# A minibinder for a Mycobacteriales methylase

A tryptophan, the bulkiest of amino acids, sits on a surface loop of this target, a methylase from Mycobacteriales. Here a 63-residue minibinder, with three helices and a short tail, is edited against that protein. The structures are all computed, and every verdict on binding is inferred from them rather than measured.

Target sequence: MGFARVQGGALPSTNREVPVTAARERSFPSISVDDGVYAPQDDSFLLCAEIATHTAVAGARVLDLCTGSGIAAIEAARRGAREVVAYDISSRAVACALSNADVNGVSIDARVGTLFDAQQDAPFGVIVSNPPYVPSPRAPVGMGLHRAWDAGDRGRVVLDLLCKHAFDLLVPGGAVIMVQSELCGVEDSLDRLRDTGLDAEVIRRRTIDFGPVLRERAPWMEAVGLIEAGCRSEELIVIEGRRPADS

Starting binder: SKEVEVAALYAASLEENKEDFEPEQVEILQSLREQILEVDDEAEKIELAKEIKAYYQSYDPSN

Modelled complex:
Amino acid sequence: MGFARVQGGALPSTNREVPVTAARERSFPSISVDDGVYAPQDDSFLLCAEIATHTAVAGARVLDLCTGSGIAAIEAARRGAREVVAYDISSRAVACALSNADVNGVSIDARVGTLFDAQQDAPFGVIVSNPPYVPSPRAPVGMGLHRAWDAGDRGRVVLDLLCKHAFDLLVPGGAVIMVQSELCGVEDSLDRLRDTGLDAEVIRRRTIDFGPVLRERAPWMEAVGLIEAGCRSEELIVIEGRRPADS
Amino acid sequence: SKEVEVAALYAASLEENKEDFEPEQVEILQSLREQILEVDDEAEKIELAKEIKAYYQSYDPSN
């Protein structure tokens, strides 16, 4: 129910906030996905809304990491980015993103790869990313290194690497804009971004109801203490990290 | 190392995209991930990381 409540519809009510969902349908790129590609959801639309109003996008080289359906890359192109480079590890996602770009009449350079492949194209004026962040009930095996890059229980594997490497991908004065759930640790992301030299802050919060995956995992998350008993909503967070112009 | 960080990204993608792989291939990739997590020697970790990346990239999810 988070951003989706609208329409208020319509009601002749005297005081009703217009829900993001209704406005979203009219302002976002047209997207189709095949099986195996993450269909745009509230996190995708929240990121697109930030891209649509971010003044640094026009004229910039923009990098979209974990592009999925391409929706964020396509929005950046629609908003006048000089060049949009998009990466996803999934070849299906890249094909989907290219097809969606054609449908929306924009050009993007979508490729199979990771942020480490994007390093060859750095620097960028703006990085946008909706990385995977859903907690998963996996039994840890081994030790030590697991916390660094297989912390899937909290969904931080990709988030931590993005935070660690964003600074070197940006021009001085550039910015990274990324989406995550509060469940993955907002202060952890802010701290990691700041430790590299970025000026990081939360620029948007939006409460939404759990989707199907989180609803299915909610009993486990309650049992291990990731959420309070009965909790069935999460707060989506958009974080902006700015690289100082004199760095 | 960079190779190990790259392997972590491919391993995280396996969990997001398990349905695109055949079960036997999921088992192989999960076994490689478990091996890299238990190895202490950095050179051996790097070789396992390269193996994870190469195996993931050679897999055709459309088959």

Each candidate carries replacements made in the incumbent, the best binder so far, and is compared with it. The starting design has no reliable placement on the target.

## Helices 1 and 2 and the target's surface

Introduced into the binder, Lys2Tyr and Leu9Phe give a predicted affinity that is compromised. Both put aromatic rings on helix 1. Neither this candidate nor the start docks convincingly, so contacts cannot explain the decline. The start remains the incumbent.

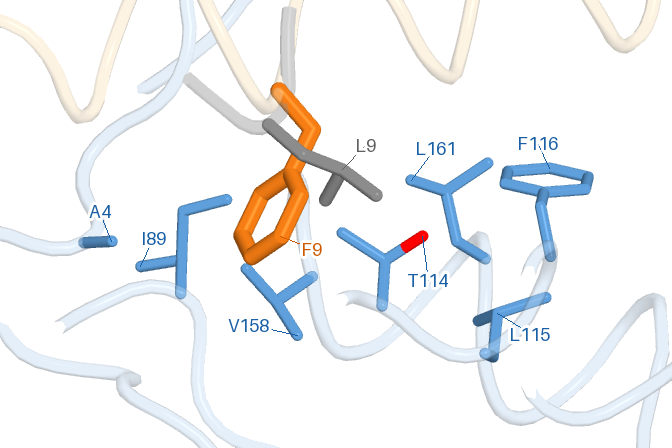
Leu9Phe near the target's Leu115, Phe116 and Leu161, with the old side chain gray, the new one orange and target residues blue. Throughout, dashed lines are the polar contacts of just the one model drawn; the text goes by what most predictions agree on, which may be fewer bonds.

With Glu34Asp and Leu37Val in place, the binder is predicted to roughly match the incumbent. Both shorten helix 2 side chains. In the model, Asp34 grazes the target's Met143 and Val37 rests against its Trp149, but these contacts bring no clear advantage, and the pair is dropped.

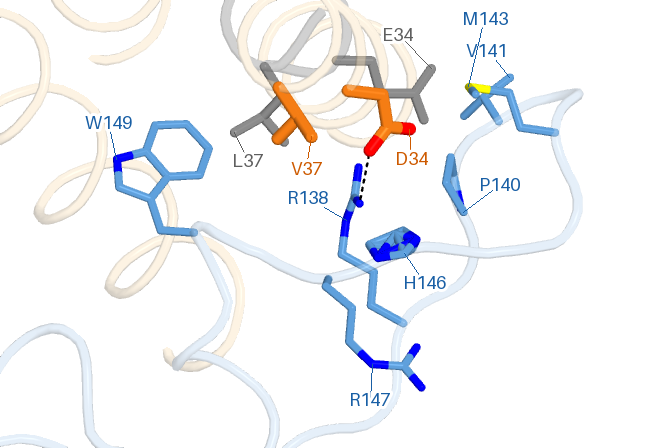
Leu37Val and Glu34Asp with the target's Met143, Arg147 and Trp149.

Val6Glu on the binder raises predicted binding above the incumbent's. The complex now has a defined arrangement, in which Glu6 on helix 1 hydrogen-bonds to the target's Thr114 and lies against Phe116. Glutamate offers a hydrocarbon stem for the ring and a polar tip, which valine lacks, for the threonine. That combination plausibly outweighs repulsion from the target's nearby Asp117. This candidate becomes the incumbent.

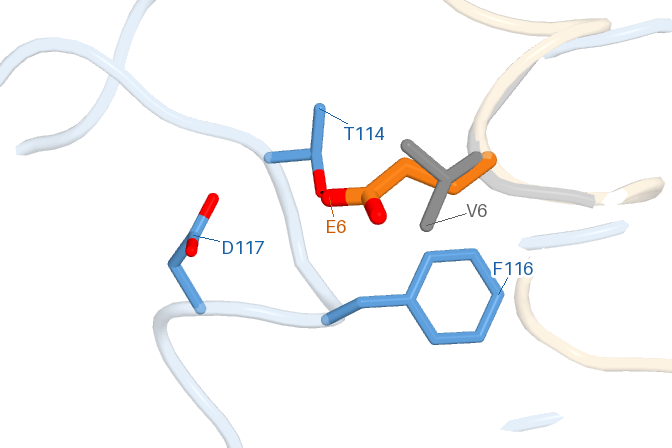
Val6Glu with the target's Thr114, Phe116 and Asp117.

Carrying Glu15Met, the binder is expected to bind the target about as before. Neither side chain at this helix 1 position makes lasting contact, which may be why removing the charge matters little. The binder shifts, bringing its Glu16 against the target's Pro132, but the replacement is not kept.

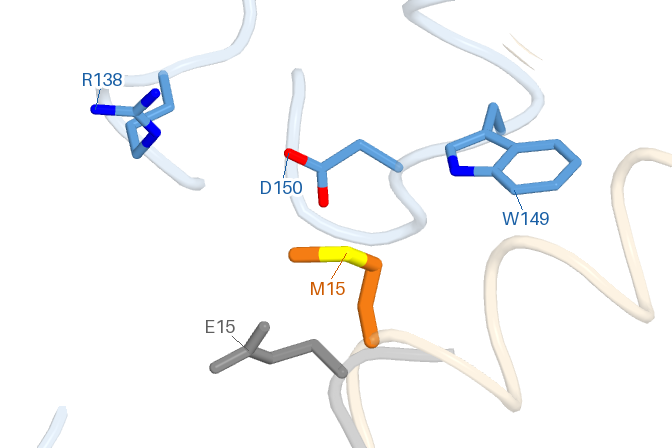
Glu15Met with the target's Arg138, Trp149 and Asp150.

## Along helix 1, from Phe116 to Arg92

Under Glu5Phe, Asn17His and Arg33Ile, predicted affinity goes down. No dependable docking survives. The binder's Glu5 lies against the target's Phe116 and Leu161, forms a salt bridge with Lys164 and hydrogen-bonds to His165; phenylalanine can make neither polar link. Asn17 only brushes the target's Ile89 and Ser90, and Arg33 has no persistent partner. Position 5 is the natural suspect, though it is not isolated, and the incumbent stays.

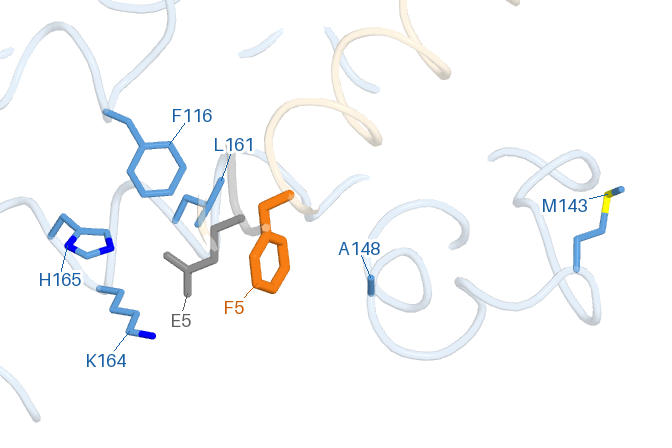
Glu5Phe with the target's Phe116, Leu161, Lys164 and His165.

Introduced together, Lys2Glu, Glu19Asp and Tyr56Arg leave predicted affinity severely compromised. In the incumbent, Lys2 leans on the target's Phe116 and hydrogen-bonds to Gln119. Glu19 bonds to the target's Gly36 backbone and, through its own backbone, to Arg92, while Tyr56 on helix 3 covers the target's Ile89. Reversing a charge, shortening a side chain and removing a ring could each contribute. The placement becomes uncertain, and all are discarded.

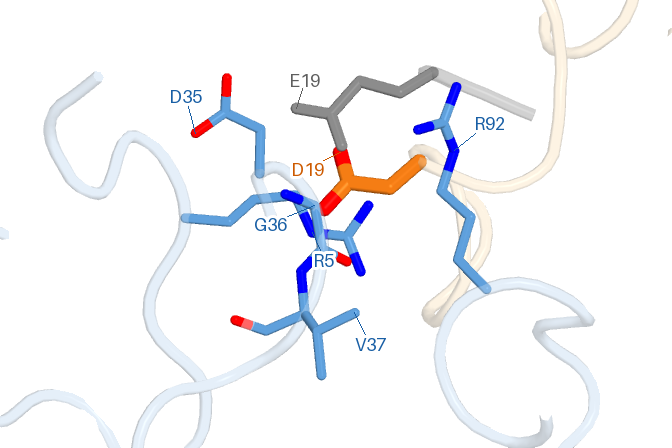
Glu19Asp, with the variant laid onto the earlier design's pose, beside the target's Arg5, Gly36 and Arg92.

## The loops bearing Ile89 and Trp149

With Ser13Ala, Glu16Gln and Asp60Asn in place, the binder is predicted to outperform the incumbent. Ala13 keeps serine's contact with the target's Ile89, and a methyl group suits that nonpolar neighbor. Position 16 leaves the target's Arg5 for Pro132, and Asn60 in the tail gains a hydrogen bond to the target's Ser91, where aspartate had no steady partner.

The binder also moves: its Val4 backbone bonds to the target's Trp149, Leu37 settles against that residue, and Glu5 nestles against Lys164. Credit cannot be divided among the replacements, and all are carried forward.

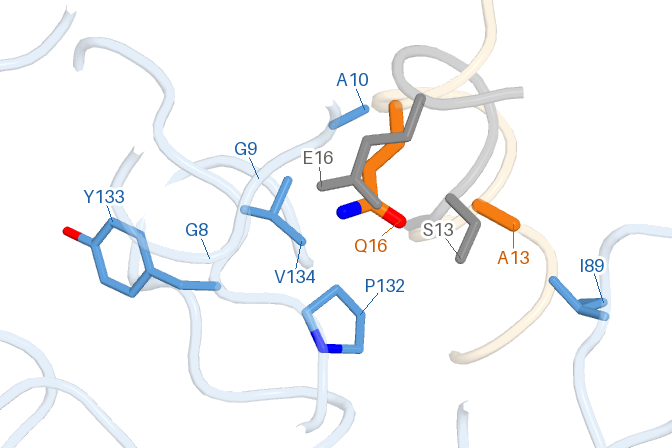
Glu16Gln and Ser13Ala with the target's Ile89, Pro132 and Tyr133.

Ala8Met, Leu37Asp and Tyr59Asn on the binder bring predicted binding up. Met8 trades alanine's contact with the target's Trp149 for a light touch on Val157. Asp37 loses leucine's hold on Trp149, the binder's Val4 loses its backbone bond there, and position 59 stays unengaged. Against these losses, the binder's Asn60 gains a hydrogen bond to the target's Ile89 backbone. The contacts do not readily explain the improvement, but this is the new incumbent.

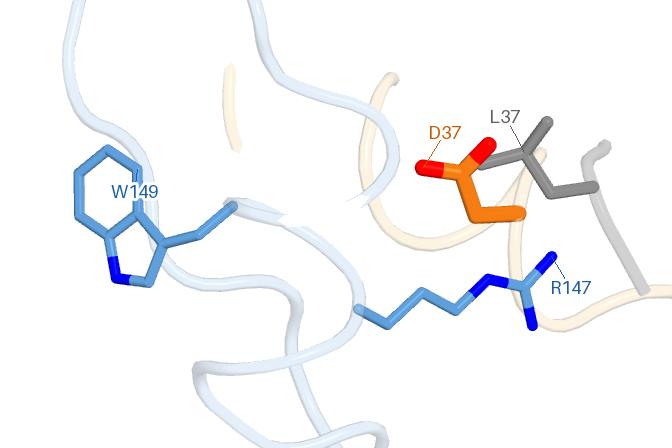
Leu37Asp with the target's Arg147 and Trp149.

## Around Lys164 and Thr114

Given Glu5Asn and Asp20Ser, the binder is expected to bind far less readily. Each removes a negative charge from a salt bridge, Glu5's with the target's Lys164 and Asp20's with its Arg92. The model no longer settles on a placement, suggesting that short, neutral polar groups cannot stand in for at least one of these acids. Neither is kept.

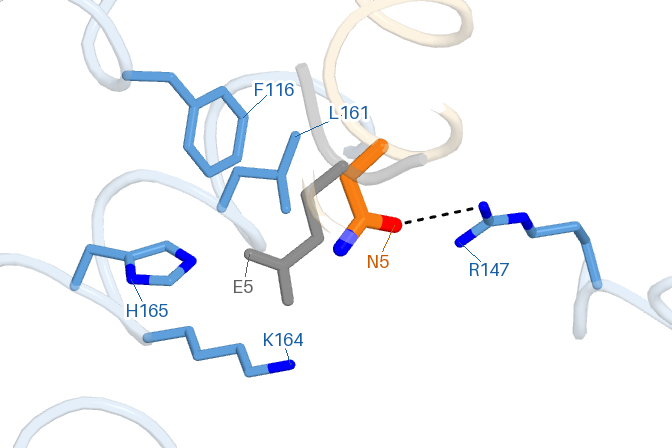
Glu5Asn with the target's Phe116, Lys164 and His165.

Under Glu5Met, Glu34Val and Asn63His, predicted affinity falls steeply. Reliable docking disappears again. Glu34 on helix 2 and Asn63 in the tail have no lasting contacts in the incumbent, so suspicion returns to position 5. Methionine has about glutamate's reach but no charge for the target's Lys164. The incumbent stands.

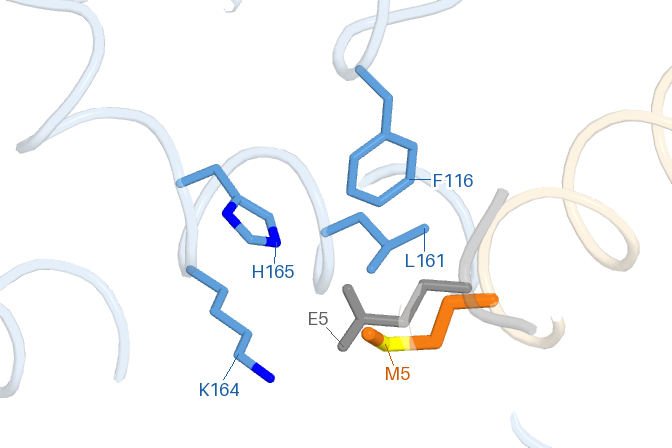
Glu5Met with the target's Phe116, Leu161, Lys164 and His165.

Introduced into the binder, Glu6Trp and Pro61Ala give a predicted affinity that is badly compromised. Tryptophan removes the carboxylate that bonds to the target's Thr114 and adds bulk beside Phe116. Pro61 only skims the target's Arg92, although its rigidity may shape the tail. The candidate has no trustworthy placement and is set aside.

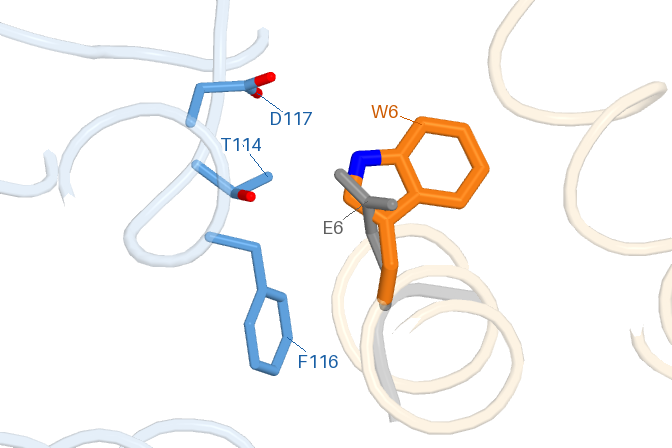
Glu6Trp with the target's Thr114, Phe116 and Asp117.

With Glu5Trp, Tyr10Phe and Asp20Leu in place, the binder is predicted to underperform the incumbent by a wide margin. The acids facing the target's Lys164 and Arg92 both become hydrophobic, and Tyr10, which rests on the target's Ile89 and Thr114, loses its hydroxyl. The docking becomes indeterminate. Lost charge pairing is a likely cause, leaving the hydroxyl's value unknown. Nothing is carried forward.

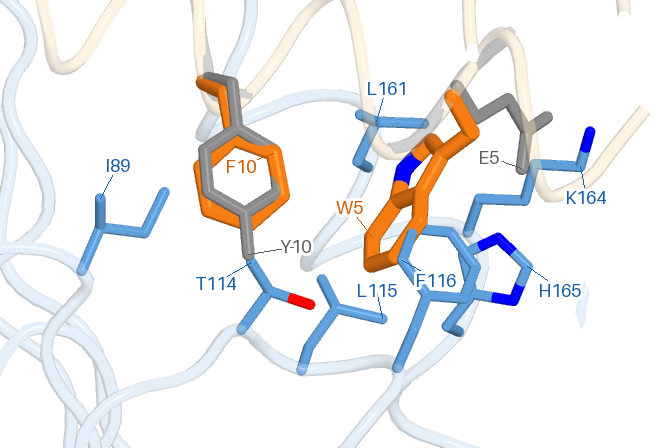
Glu5Trp and Tyr10Phe, with the variant laid onto the earlier design's pose, beside the target's Ile89, Thr114, Phe116 and Lys164.

Glu6Asp, Ser62Asn and Asn63Val on the binder bring predicted binding down. Asp6 still bonds to the target's Thr114 and meets Phe116, without the close approach to Asp117. Asn62, where serine simply rested on the target's Ser91, makes backbone hydrogen bonds there and touches Arg92; the backbone of Val63 also bonds to Ser91. However, the binder shifts and its Asn60 loses the bond to the target's Ile89 backbone. The new bonds may not repay that rearrangement, and the incumbent stays.

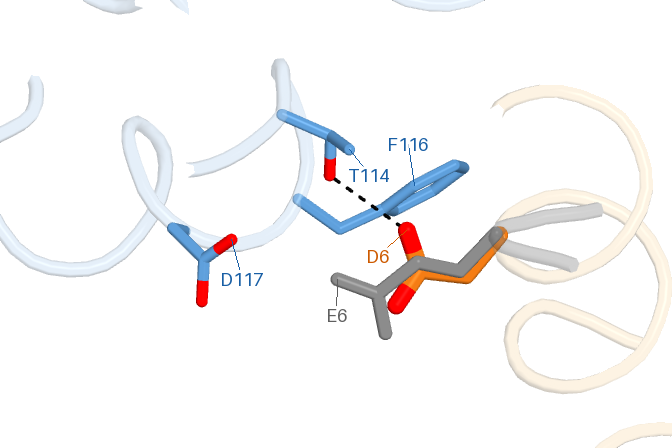
Glu6Asp with the target's Thr114, Phe116 and Asp117.

Bearing Glu34Gln, the binder is expected to bind much as before. Neither acid nor amide holds a steady contact from this helix 2 position, so its charge appears to matter little. Glu34 is retained.

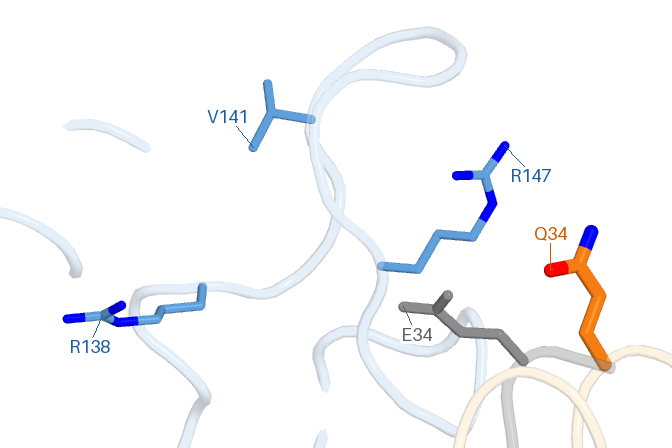
Glu34Gln with the target's Arg138, Val141 and Arg147.

Under Glu6Tyr, predicted affinity drops sharply. This replacement alone is enough to erase the defined docking. A ring might seem a good partner for the target's Phe116, but valine, tryptophan and tyrosine all accompany uncertain placements, whereas glutamate and aspartate both reach the target's Thr114. The inference is that this spot suits a carboxylate, and Glu6 stays.

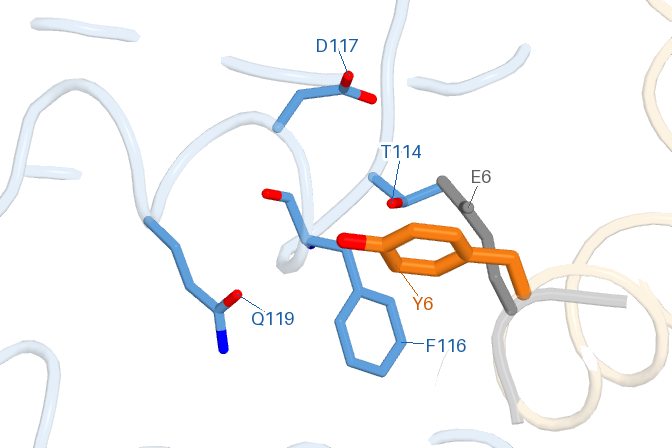
Glu6Tyr, with the variant laid onto the earlier design's pose, beside the target's Thr114, Phe116 and Asp117.

## Beside Ser91 and Val157

Introduced into the binder, Glu42Met and Ser62Gly give a predicted affinity that is greatly improved. Position 42 on helix 3 stays out of contact. Gly62 only grazes the target's Ser91 and Arg92, where serine pressed on Ser91, but the binder's Asn63 gains a hydrogen bond to Ser91. Its Glu5 keeps the salt bridge to the target's Lys164 while losing close packing there. Glycine's flexibility may help the tail settle, though these small changes hardly explain so large a gain, and neither replacement is isolated. Both enter the incumbent.

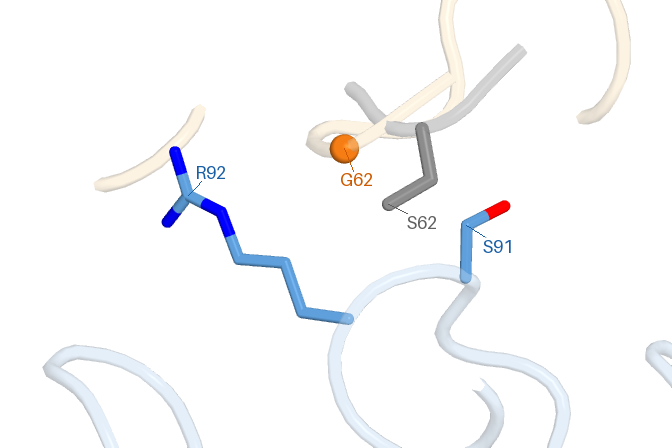
Ser62Gly with the target's Ser91 and Arg92.

With Ala12Val, Leu14Phe and Ile52Leu in place, the binder is predicted to underperform the incumbent. Ala12 lightly touches the target's Trp149 and Val157, whereas Val12 fits against Val157 and Val158 and forms a backbone bond with Trp149. Positions 14 and 52 remain out of contact, and the binder's Asn60 stops resting on the target's Ser91. The contacts leave the decline largely unexplained; disturbed packing within the binder is one possibility. The incumbent stays.

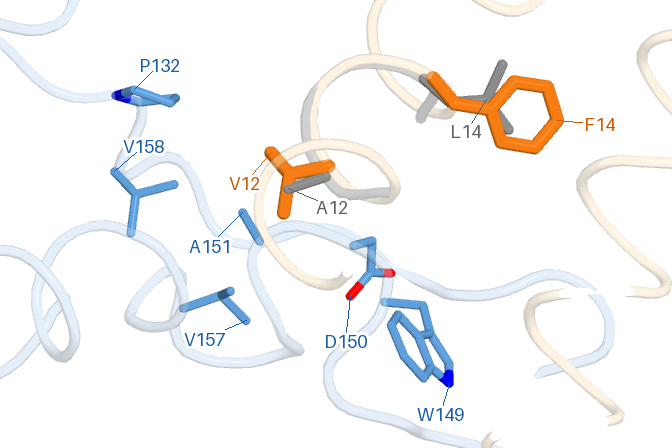
Ala12Val and Leu14Phe with the target's Trp149, Val157 and Val158.

## What the target wants

The best design overall is the one completed by Glu42Met and Ser62Gly, which also carries Val6Glu, Ala8Met, Ser13Ala, Glu16Gln, Leu37Asp, Tyr59Asn and Asp60Asn. Its interface is confidently modelled, and its predicted binding far exceeds the start's.

Final binder: SKEVEEAMLYAAALEQNKEDFEPEQVEILQSLREQIDEVDDMAEKIELAKEIKAYYQSNNPGN

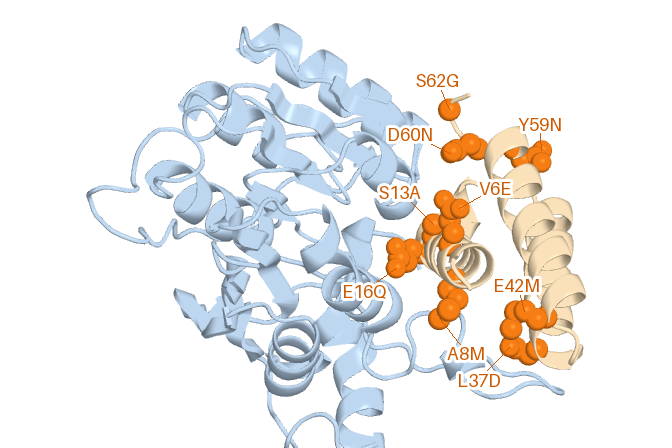
The whole final complex, with the target pale blue, the binder pale orange and side chains that differ from the start as orange spheres.

The predictions favor a helix 1 with a nonpolar middle and acidic flanks. The binder's Leu9 sits among the target's Thr114, Leu115, Phe116, Val158 and Leu161, Tyr10 and Ala13 cover Ile89, and Met8 meets Trp149 and Val157. The best-supported choice is the binder's Glu6, facing Thr114 and Phe116. Its Glu5 pairs with the target's Lys164 and His165, Asp20 with Arg92, and Glu19 with Arg5, though these positions were changed only alongside others.

Helix 2 contributes Arg33, Ile36 and Asp37 around the target's Trp149, with Asp37 hydrogen-bonding to it in this final model. In the tail, the predictions favor a flexible Gly62 between amides at 60 and 63, which bond to the target's Ser91 and, for Asn60, the Ile89 backbone.

They disfavor aromatic rings at binder position 6, and probably removal of the acids at 5 and 20. Positions 15 and 34 appear tolerant of the replacements tried alone, and extra contacts do not by themselves promise better predicted binding.